# Remodelling an antibody interface on an archaeal VapC ribonuclease

A glutamate marked the centre of this site. It lay near the end of a surface helix of the target, ringed by light-chain residues, and offered a negative charge to any binder that could satisfy it. The target was Ribonuclease VapC from a Thermoprotei archaeon; VapC proteins are typically the toxin halves of toxin–antitoxin pairs. The binder was an antibody Fv of paired heavy and light chains.

All structures and binding outcomes below were computed with a model, not measured at the bench.

Target sequence: MMAEYLVDASALYPLILKLREEILSYADKLAVLDLTLYEVGNVLWKEHKKGKIKDLGSSAALFQEALAPLNRLTVDNLEEVLKVAVERNLTFYDASYVYVAEKLSLKLVTEDEEILEKCSDAVNLEIFSKSLRAQE

Starting heavy and light chains: VH: QVQLQQSGPELVRPGVSVKISCKGSGHDFTYSYFHWVRQSHVKSLEWIGVIYLYNGYTNYNQRFKGKATMTVDKSSSTAYLELARLTSEDSAIYYCSRGDKDNPMVLDYWGQGTTLTVSS VL: DIMLTQSPLSLPVSLGDQASISCRSSQGLLFEFFGNRLEWYLQKPGQSPKLLIYKGSNRASGVPDRFSGSGSGTDFILKISRVEAEDLGVYYCFQSKSTPVTFGGGTKLEIK

Here is the predicted structure of the unmutated complex.
Amino acid sequence: MMAEYLVDASALYPLILKLREEILSYADKLAVLDLTLYEVGNVLWKEHKKGKIKDLGSSAALFQEALAPLNRLTVDNLEEVLKVAVERNLTFYDASYVYVAEKLSLKLVTEDEEILEKCSDAVNLEIFSKSLRAQE
Amino acid sequence: QVQLQQSGPELVRPGVSVKISCKGSGHDFTYSYFHWVRQSHVKSLEWIGVIYLYNGYTNYNQRFKGKATMTVDKSSSTAYLELARLTSEDSAIYYCSRGDKDNPMVLDYWGQGTTLTVSS
Amino acid sequence: DIMLTQSPLSLPVSLGDQASISCRSSQGLLFEFFGNRLEWYLQKPGQSPKLLIYKGSNRASGVPDRFSGSGSGTDFILKISRVEAEDLGVYYCFQSKSTPVTFGGGTKLEIK
């Protein structure tokens, strides 16, 4: 396994919807946090409540299969993440992604506008897609 | 005192595979990142990749994808580097290194190196 | 990949001299939260590399205060205020900003 990108739920959710089974061909380049499963689950729950998901079981299966081969990274230092969160005025969850990405020299992929504004090295899905094609 | 002890020198023919070991001691390595770096006369120092002892997470230099395979044995605090389909261009000194506790991509302790010679 | 260009490639000195080694990066190495991701290593003859400076300017444990690192972004300098015989060897800069992490080509510090 070879992780080059750390992807948060805001980018991972639309990425999985777009690529479906094709995401498996990029799985060795992608990492997520343990937190990411809970965040994706919460997005699915909210979309279901809005009536945007016709078959919850099928959607859950799609996302579970897409997440399974991805690298899962953990946060191991509460104090250091809190410092990032406080210093940059980010939620603890957003700060966890920034902390891990910078600590392990990974490229953070996000659609969260606050992260993109506050973290100049973070990229959105459009830039991420161009980076993947340049490596082909 | 932190110590990384690597396996001894290897002299092999082209086309075979070799597996180099790096055993950590003198500290708890449970949450340690092991890096592999090679040094040749032509290309000096090149980073091969990093592996996390705790869960086996890896990040490879793309140049070495398909050539190098990193594994770990958590119970013995040992990292391994396997090199496949060796050619004379793979002759080099191979180092393991530990990532710093707070800065895992900073290489704060290095093993003694393992010399690999691939001769025709 | 981020390229690091060191200069000079060879630096002849007399013992007691001040020495200065430059490292230039093809991309900025400053992280907003963790600072400059530039390290310096010394490899003495027949030995493994050893960490001298991390994050551009922080001395590793046990490194004498005659070693100092400075710079930010793309341009970094390692200075040795008074060269001693034990300082001879090859100095490498290293970036830990983006994978693949990469080394400079080296600067050999040697006696005139």
């Amino acid at each position: 396994m070879m992780a080059e990108y750390l992807v948060d739920a805001s980018a991972l959710y639309p990425l999985i919807l777009k690529l479906r089974e094709e995401i498996l061909s990029y799985a060795d380049k992608l990492a997520v946090l343990d937190l990411t499963l809970y965040e994706v689950g919460n997005v699915l729950w909210k979309e279901h409540k809005k009536g945007k998901i016709k078959d919850l079981g099928s959607s859950a299966a799609l996302f579970q299969e897409a997440l399974a081969p991805l690298n899962r990274l953990t946060v191991d230092n509460l104090e250091e993440v809190l410092k990032v969160a406080v210093e940059r005025n980010l939620t603890f969850y957003d700060a966890s992604y920034v902390y891990v990405a910078e600590k392990l020299s990974l490229k953070l992929v996000t659609e969260d506008e606050e992260i993109l504004e506050k973290c100049s090295d973070a990229v959105n899905l459009e830039i991420f897609s161009k980076s993947l094609r340049a490596q082909e | 005192q932190v110590q990384l002890q690597q396996s001894g020198p290897e002299l092999v023919r082209p086309g075979v595979s070799v597996k180099i070991s790096c055993k950590g001691s003198g500290h708890d390595f449970t949450y340690s990142y092991f890096h592999w770096v090679r040094q040749s006369h032509v290309k000096s120092l090149e980073w091969i990749g990093v592996i996390y002892l705790y869960n086996g997470y890896t990040n490879y230099n793309q140049r070495f994808k398909g050539k190098a395979t990193m594994t770990v044995d958590k119970s013995s605090s040992t990292a391994y580097l396997e090199l496949a389909r060796l050619t004379s261009e793979d002759s080099a000194i191979y180092y393991c290194s530990r990532g710093d506790k707070d800065n895992p991509m900073v290489l704060d302790y290095w093993g003694q190196g393992t010399t690999l010679t691939v001769s025709s | 990949d981020i390229m690091l260009t060191q200069s000079p490639l060879s630096l002849p000195v007399s013992l007691g001299d001040q020495a200065s080694i430059s490292c230039r990066s093809s991309q900025g190495l400053l992280f907003e939260f963790f600072g400059n991701r530039l390290e310096w290593y010394l490899q003495k003859p027949g030995q493994s590399p050893k960490l001298l400076i991390y994050k551009g300017s922080n001395r590793a444990s046990g490194v004498p205060d005659r070693f100092s690192g400075s710079g930010s972004g793309t341009d970094f300098i390692l200075k040795i205020s008074r060269v001693e015989a034990e300082d001879l060897g090859v100095y490498y800069c290293f970036q830990s900003k983006s994978t693949p992490v990469t080394f400079g080509g080296g600067t050999k510090l040697e006696i005139k």

Numbering ran sequentially along each chain. The central glutamate was target Glu102. Around it, light-chain Phe31, Phe33 and Phe34 formed an aromatic cluster, while the heavy chain covered target Met1 to Ala3 and Leu104. Each round applied one or more substitutions to the parent sequence, meaning the best design so far.

## 1. Heavy-chain P104V, light-chain E32D and S96T

Variant P104V/E32D/S96T, scored against the target: a large predicted loss in affinity. The parent sequence was kept. Heavy-chain Pro104 (CDR-H3) had packed on target Lys103 and Leu104. Light-chain Glu32 (CDR-L1) had hydrogen-bonded to Ser120, and the backbone of Ser96 (CDR-L3) to Ser105. The variant had no reliable modelled placement. Aspartate keeps the charge of glutamate but is shorter, so it may have reached Ser120 less well.

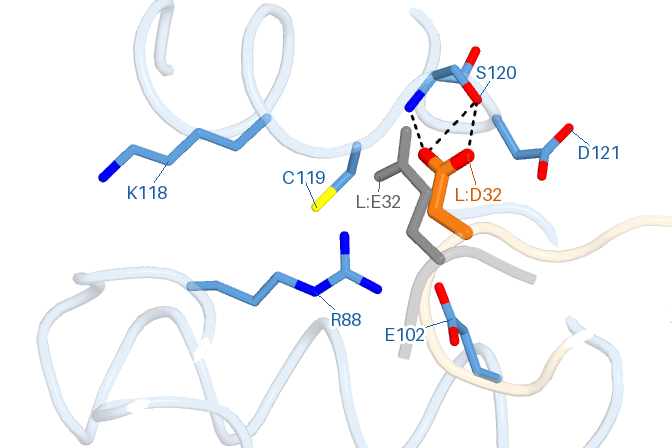
Light-chain E32D near target Arg88, Glu102 and Ser120, with the old side chain in gray, the new one in orange and target residues in blue. These views use one predicted model apiece and draw its polar contacts as dashes; some don't hold up in repeat predictions, and the text doesn't count them.

## 2. Light-chain L30I, F31Y and F34Q

Summed up in a word, L30I/F31Y/F34Q was worse, and by a wide predicted margin. The parent sequence stayed. All three positions lie in CDR-L1. Leu30 had made only marginal contact with target Asp121, whereas Phe31 had packed on Glu102 and Asp121, and Phe34 on Tyr99 and Glu102. The model could not place the variant with confidence. A likely contributor was F34Q, which exchanged an aromatic ring for a polar amide beside Tyr99.

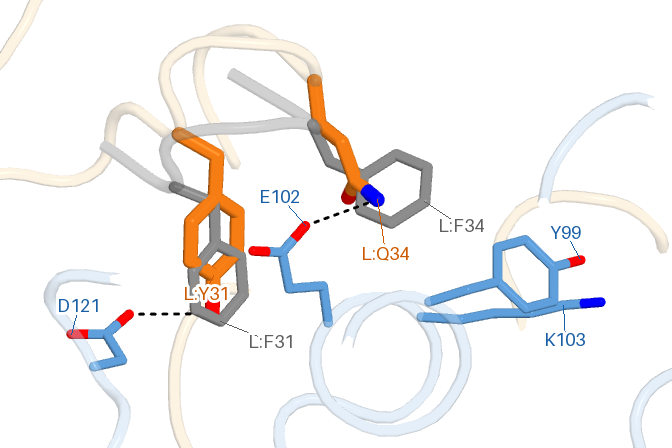
Light-chain F31Y and F34Q, with target Tyr99, Glu102, Lys103 and Asp121.

## 3. Heavy-chain Y33L and light-chain F31H

The Y33L/F31H mutant was expected to bind the target far less avidly than the parent sequence, which was retained. Heavy-chain Tyr33 (CDR-H1) had packed on target Leu104, and light-chain Phe31 on Glu102 and Asp121. No trustworthy interface was modelled for the replacements. Both substitutions removed a large aromatic side chain, which probably cost packing, though the two effects could not be separated.

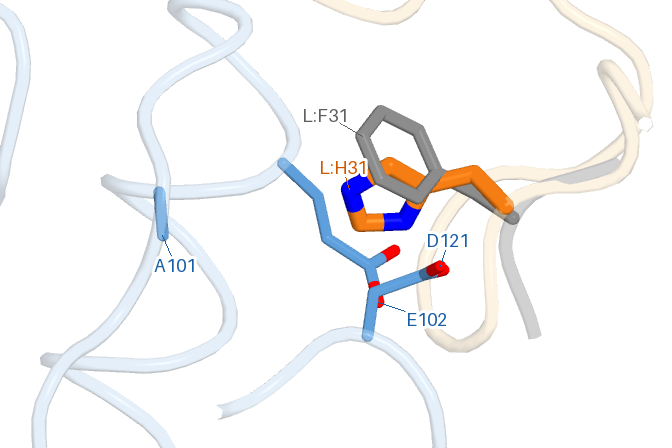
Light-chain F31H, the variant laid onto the earlier design's pose, near target Ala101, Glu102 and Asp121.

## 4. Light-chain E32T

The binder with E32T matched the parent sequence in predicted affinity, and the parent was not replaced. Glu32 had packed on target Cys119 and hydrogen-bonded to both the side chain and the backbone of Ser120. Thr32 gave up those contacts and packed on Arg88 instead. As the only substitution, it suggested that glutamate's hydrogen bonds were worth little overall, or that the new packing offset their loss.

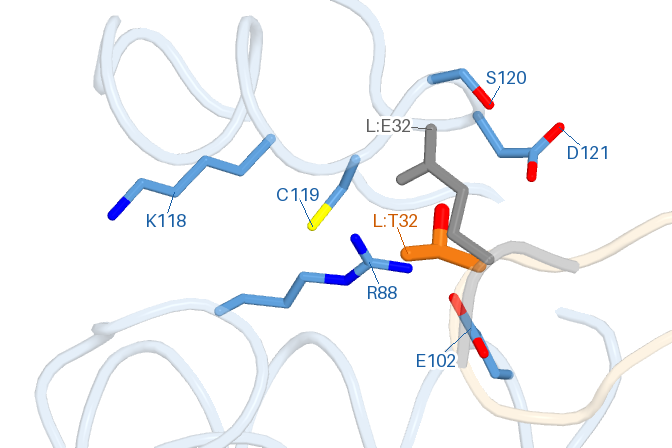
Light-chain E32T, with target Arg88, Glu102, Cys119 and Ser120 among the residues drawn.

## 5. Heavy-chain N59W and K101I, light-chain S98T

For N59W/K101I/S98T versus the parent sequence, the variant was predicted to bind much more weakly. The parent was kept. The side chain of heavy-chain Asn59 (CDR-H2) had hydrogen-bonded to the backbone of target Ala3. Heavy-chain Lys101 (CDR-H3) and light-chain Ser98 (CDR-L3) had only grazed Lys103 and Ser105. The new interface was not resolved with confidence. Tryptophan is far bulkier than asparagine and may not have fitted beside Ala3.

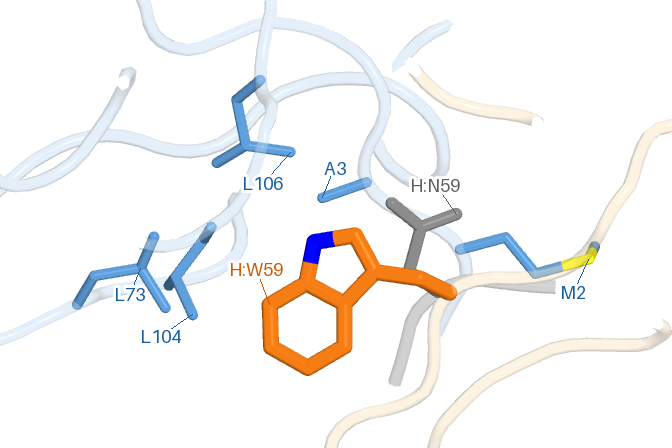
Heavy-chain N59W, with target Met2, Ala3, Leu73, Leu104 and Leu106.

## 6. Heavy-chain K101F and P104V, light-chain K97Y

Predicted affinity class for K101F/P104V/K97Y: severely compromised. The parent sequence stood. Heavy-chain Lys101 had scarcely met target Lys103, while Pro104 had packed on Lys103 and Leu104. Light-chain Lys97 (CDR-L3) had formed a salt bridge with Asp121. The variant's contacts could not be assigned dependably, but neutral tyrosine cannot replace a lysine salt bridge, which offers one plausible reason for the loss.

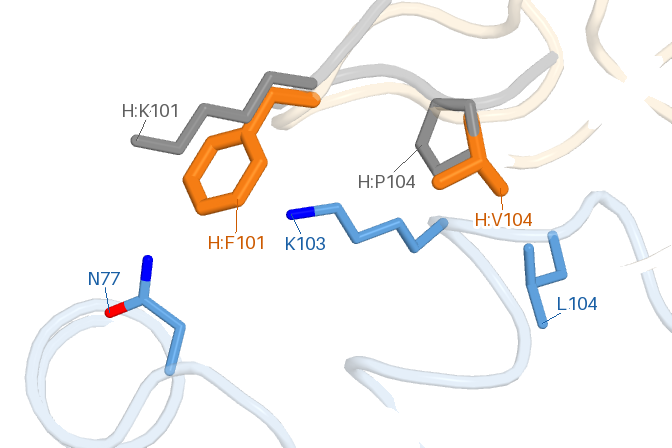
Heavy-chain P104V and K101F, the variant laid onto the earlier design's pose, with target Asn77, Lys103 and Leu104.

## 7. Heavy-chain Y57D and D102E, light-chain E32K

Variant Y57D/D102E/E32K, scored against the target: a large predicted loss in affinity. The parent sequence was retained. Heavy-chain Tyr57 (CDR-H2) had packed on target Ala3, Asn71 and Leu73; Asp102 (CDR-H3) had only skimmed Lys103; and light-chain Glu32 had bonded to Ser120. The replacements had no dependable pose. Y57D put a charge where an aromatic ring had covered partly nonpolar surface, a probable but unisolated cost.

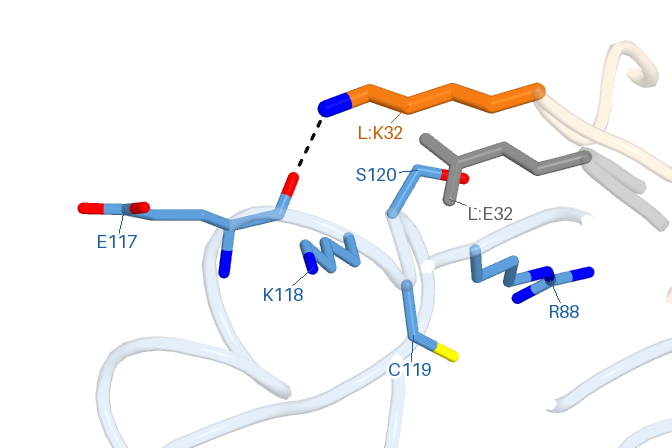
Light-chain E32K, with target Arg88, Glu117, Lys118, Cys119 and Ser120.

## 8. Heavy-chain N55I and P104F, light-chain F33T

In a word, N55I/P104F/F33T was worse, again by a large predicted margin, and the parent sequence remained. Heavy-chain Asn55 (CDR-H2) had hardly touched target Arg72, and Pro104 had packed on Lys103 and Leu104. Light-chain Phe33 (CDR-L1) had packed on Val84 and Arg88, with a backbone hydrogen bond to Glu102. The model gave no firm placement. Threonine's small side chain could not fill the space of phenylalanine, which may have weakened the packing on Val84.

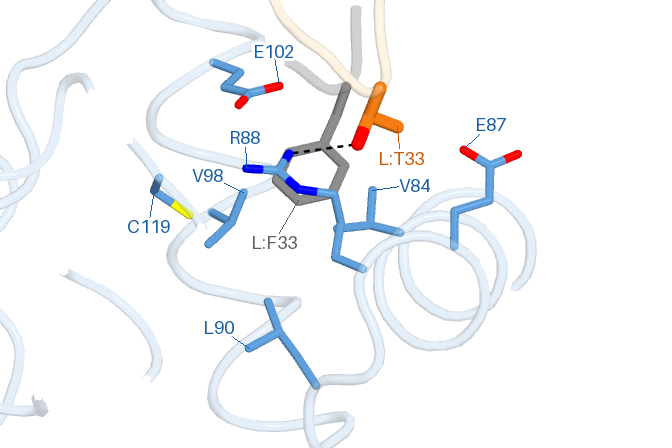
Light-chain F33T, with target Val84, Glu87, Arg88 and Glu102 among the residues drawn.

## 9. Light-chain F34I

The F34I mutant was expected to bind the target far less avidly than the parent sequence, which was kept. Phe34 had packed on target Tyr99 and Glu102, and its backbone had hydrogen-bonded to Glu102. With isoleucine, the predicted interface was no longer secure. Only this residue changed, so the loss belonged to it. Isoleucine is hydrophobic but not aromatic, which suggested that the ring itself mattered beside Tyr99.

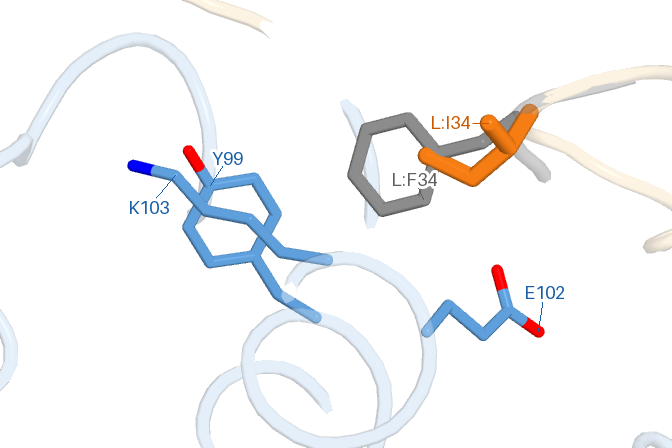
Light-chain F34I, with target Tyr99, Glu102 and Lys103.

## 10. Light-chain F33L and R37T

The binder with F33L/R37T underperformed the parent sequence by a wide predicted margin, and the parent was not replaced. Phe33 had packed on target Val84 and Arg88, whereas Arg37 (CDR-L1) had made only glancing contact with Glu102, Lys103 and Ser105. The variant's pose was too uncertain to interpret. Loss of arginine's positive charge near Glu102 may have contributed, but F33L changed alongside it.

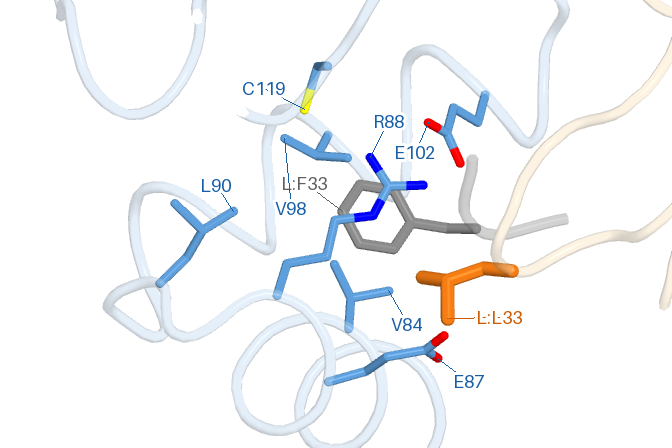
Light-chain F33L, with target Val84, Glu87, Arg88 and Glu102 among the residues drawn.

## 11. Heavy-chain T58D

For T58D versus the parent sequence, the two were predicted to bind the same, so the parent stayed. Heavy-chain Thr58 (CDR-H2) had lain at the edge of target Met1, Ala3 and Asn71. Asp58 packed on Met1, and its side chain hydrogen-bonded to the Met1 backbone. Elsewhere, light-chain Glu32 lost its hydrogen bond to the Ser120 side chain, which may have cancelled the benefit.

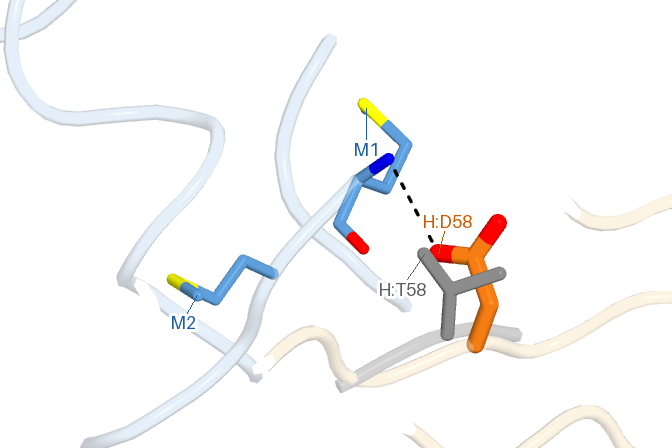
Heavy-chain T58D, with target Met1 and Met2.

## 12. Light-chain F31R, E32T and S96P

Predicted affinity class for F31R/E32T/S96P: improved. This variant became the parent sequence. Arg31 still packed on target Glu102, and its side chain gained a hydrogen bond to the Leu106 backbone. Thr32 packed on Arg88 and Cys119, with backbone hydrogen bonds to Arg88 and Glu102. Pro96 preserved the backbone bond to Ser105. Since E32T alone had been neutral, the gain probably needed F31R, S96P or the combination; arginine's positive charge suited the acidic surface near Glu102.

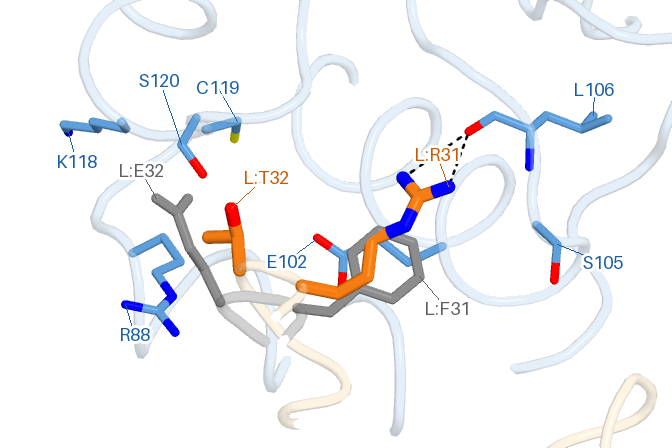
Light-chain E32T and F31R, with target Arg88, Glu102, Leu106 and Cys119 among the residues drawn.

## 13. Heavy-chain Y52H, light-chain F33Y and K97R

Variant Y52H/F33Y/K97R, scored against the target: a predicted loss in affinity, plain but not extreme. The parent sequence was kept. Heavy-chain Tyr52 (CDR-H2) had hydrogen-bonded to target Asp76; His52 made no lasting contact. Tyr33 held its packing on Val84 but not on Lys83 or Glu87, and Arg97 preserved the salt bridge with Asp121. The loss may reflect the poorer fit of a polar hydroxyl at light-chain position 33, although Y52H was not separated from it.

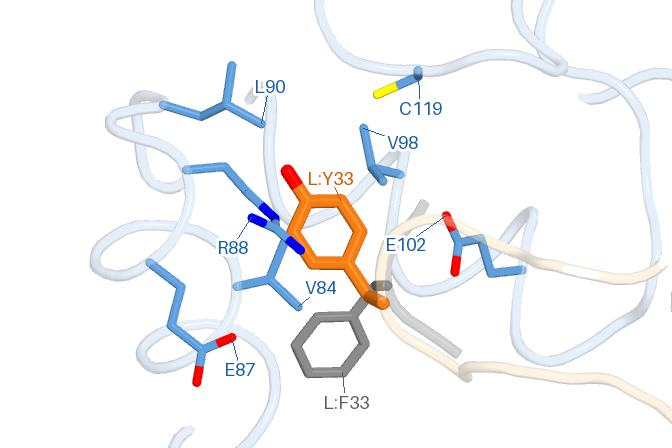
Light-chain F33Y, with target Val84, Glu87, Arg88 and Glu102 among the residues drawn.

## 14. Heavy-chain T58D

In a word, T58D was better by prediction, and it entered the parent sequence. Thr58 had already used its side chain to hydrogen-bond to the backbone of target Met1, and Asp58 did the same. The other recorded gain was a hydrogen bond from the light-chain Thr99 side chain to the Ala3 backbone. These contacts only partly explained the result. The same substitution had been neutral in round 11, so its value appeared to depend on the surrounding sequence.

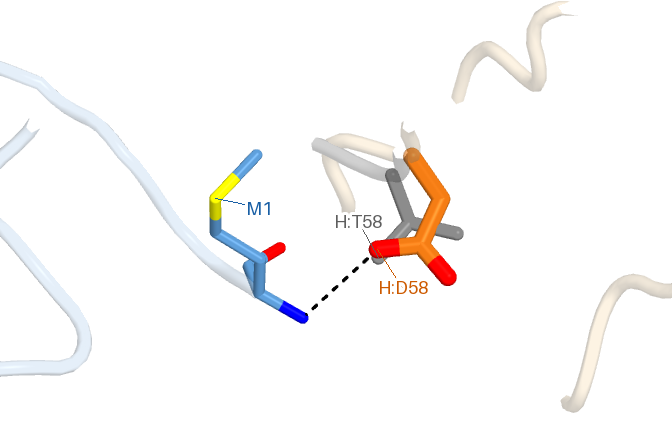
Heavy-chain T58D, with target Met1.

## 15. Heavy-chain Y52D and light-chain T99I

The Y52D/T99I mutant was expected to bind the target more avidly than the parent sequence, and it took its place. Heavy-chain Tyr52 had only brushed target Asp76, and Asp52 made no stable contact. Light-chain Ile99 (CDR-L3) gave up threonine's side-chain bond to Ala3 but kept its packing and backbone pairing with Ser105. Light-chain Arg31 gained a salt bridge with Asp121 as Lys97 lost one. Heavy-chain Asn59 also packed on Met1 and Met2, which may have helped; neither substitution was isolated.

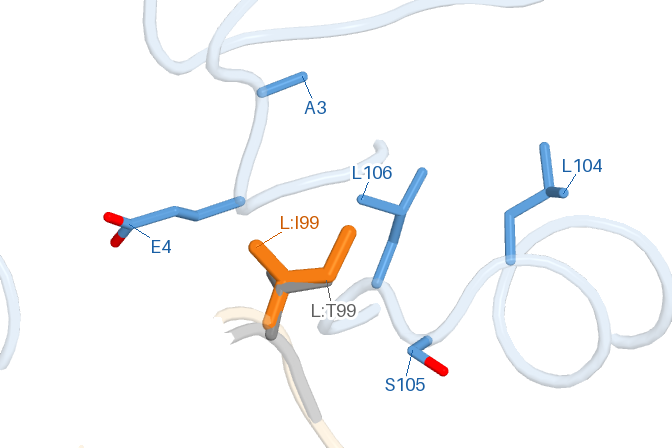
Light-chain T99I, with target Ala3, Glu4, Leu104, Ser105 and Leu106.

## 16. Light-chain R31F, T32L and F34G

The binder with R31F/T32L/F34G underperformed the parent sequence by a wide predicted margin, and the parent stayed. Phe31 packed on target Ala101, Glu102 and Asp121 but lost arginine's salt bridge with Asp121 and its bond to the Leu106 backbone. Leu32 found nonpolar neighbours, including Val98 and Ala122. Gly34 kept only the backbone bond to Glu102. Glycine has no side chain to pack on Tyr99, a likely part of the loss.

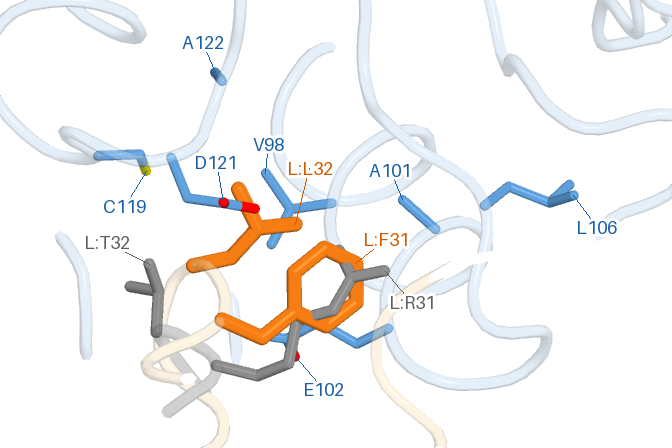
Light-chain T32L and R31F, with target Val98, Glu102, Cys119 and Asp121 among the residues drawn.

## 17. Heavy-chain N55L, light-chain S98Q and I99Y

For N55L/S98Q/I99Y versus the parent sequence, the variant was predicted to bind much more weakly, so the parent was retained. Leu55 and Gln98 remained peripheral. Tyr99 packed on target Leu104, Ser105 and Leu106 and hydrogen-bonded to the Leu104 backbone, but Ile99's backbone pairing with Ser105 disappeared. Light-chain Thr32 also lost bonds to Arg88 and Asp121. Tyrosine's extra bulk may have disturbed the loop, since its new contacts alone would not suggest a loss.

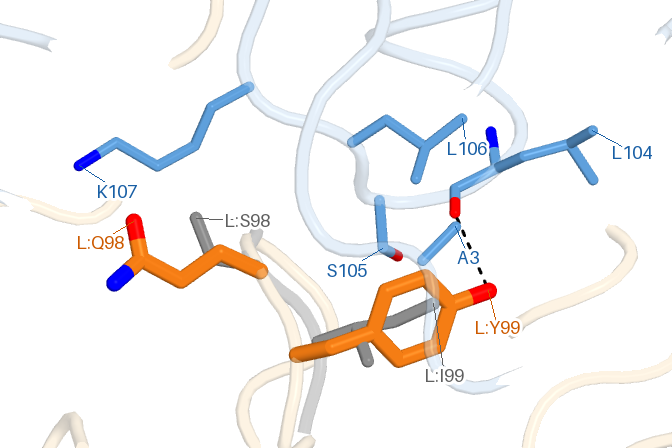
Light-chain I99Y and S98Q, with target Ala3, Leu104, Ser105, Leu106 and Lys107.

## The final design and what the target favoured

The best design overall was the variant from round 15, predicted to bind far better than the starting antibody. It carried Y52D and T58D in the heavy chain, and F31R, E32T, S96P and T99I in the light chain.

Final heavy and light chains: VH: QVQLQQSGPELVRPGVSVKISCKGSGHDFTYSYFHWVRQSHVKSLEWIGVIDLYNGYDNYNQRFKGKATMTVDKSSSTAYLELARLTSEDSAIYYCSRGDKDNPMVLDYWGQGTTLTVSS VL: DIMLTQSPLSLPVSLGDQASISCRSSQGLLRTFFGNRLEWYLQKPGQSPKLLIYKGSNRASGVPDRFSGSGSGTDFILKISRVEAEDLGVYYCFQPKSIPVTFGGGTKLEIK

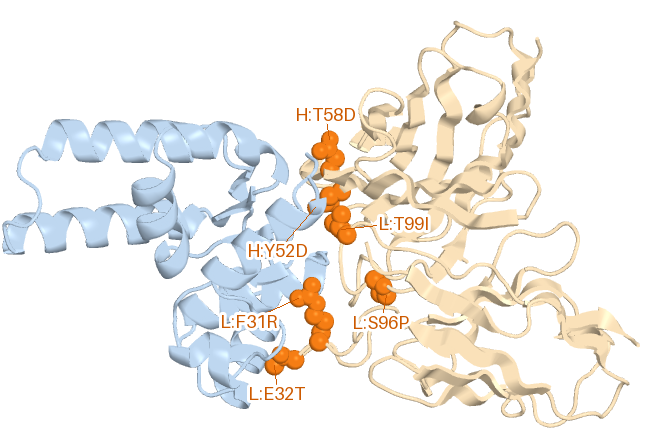
The whole final complex, target in pale blue and binder in pale orange, with the side chains that differ from the start as orange spheres.

The predictions favoured a light chain built around target Glu102. Position 34 needed phenylalanine: isoleucine alone caused a large predicted loss, and glutamine and glycine failed in company. Phenylalanine also looked preferable at position 33, though threonine, leucine and tyrosine were never tested alone. Arginine suited position 31, near Glu102 and Asp121, but its gain came with other changes. Threonine was tolerated at position 32.

Along CDR-L3, proline at 96 and isoleucine at 99 belonged to improved variants, both keeping backbone contact with Ser105. Bulky tyrosine at 99 was best avoided, with the caution that it was tested in a group.

On the heavy chain, aspartate at 58 suited the Met1 backbone, with a benefit that depended on context. Tyr33, Tyr57, Asn59 and Pro104 were best left in place, since every variant that replaced one was predicted to be much weaker, though none was tested singly. The predictions therefore favoured aromatic packing beside Tyr99 and Val84, positive charge near the acidic residues, and caution about changing several contact residues at once.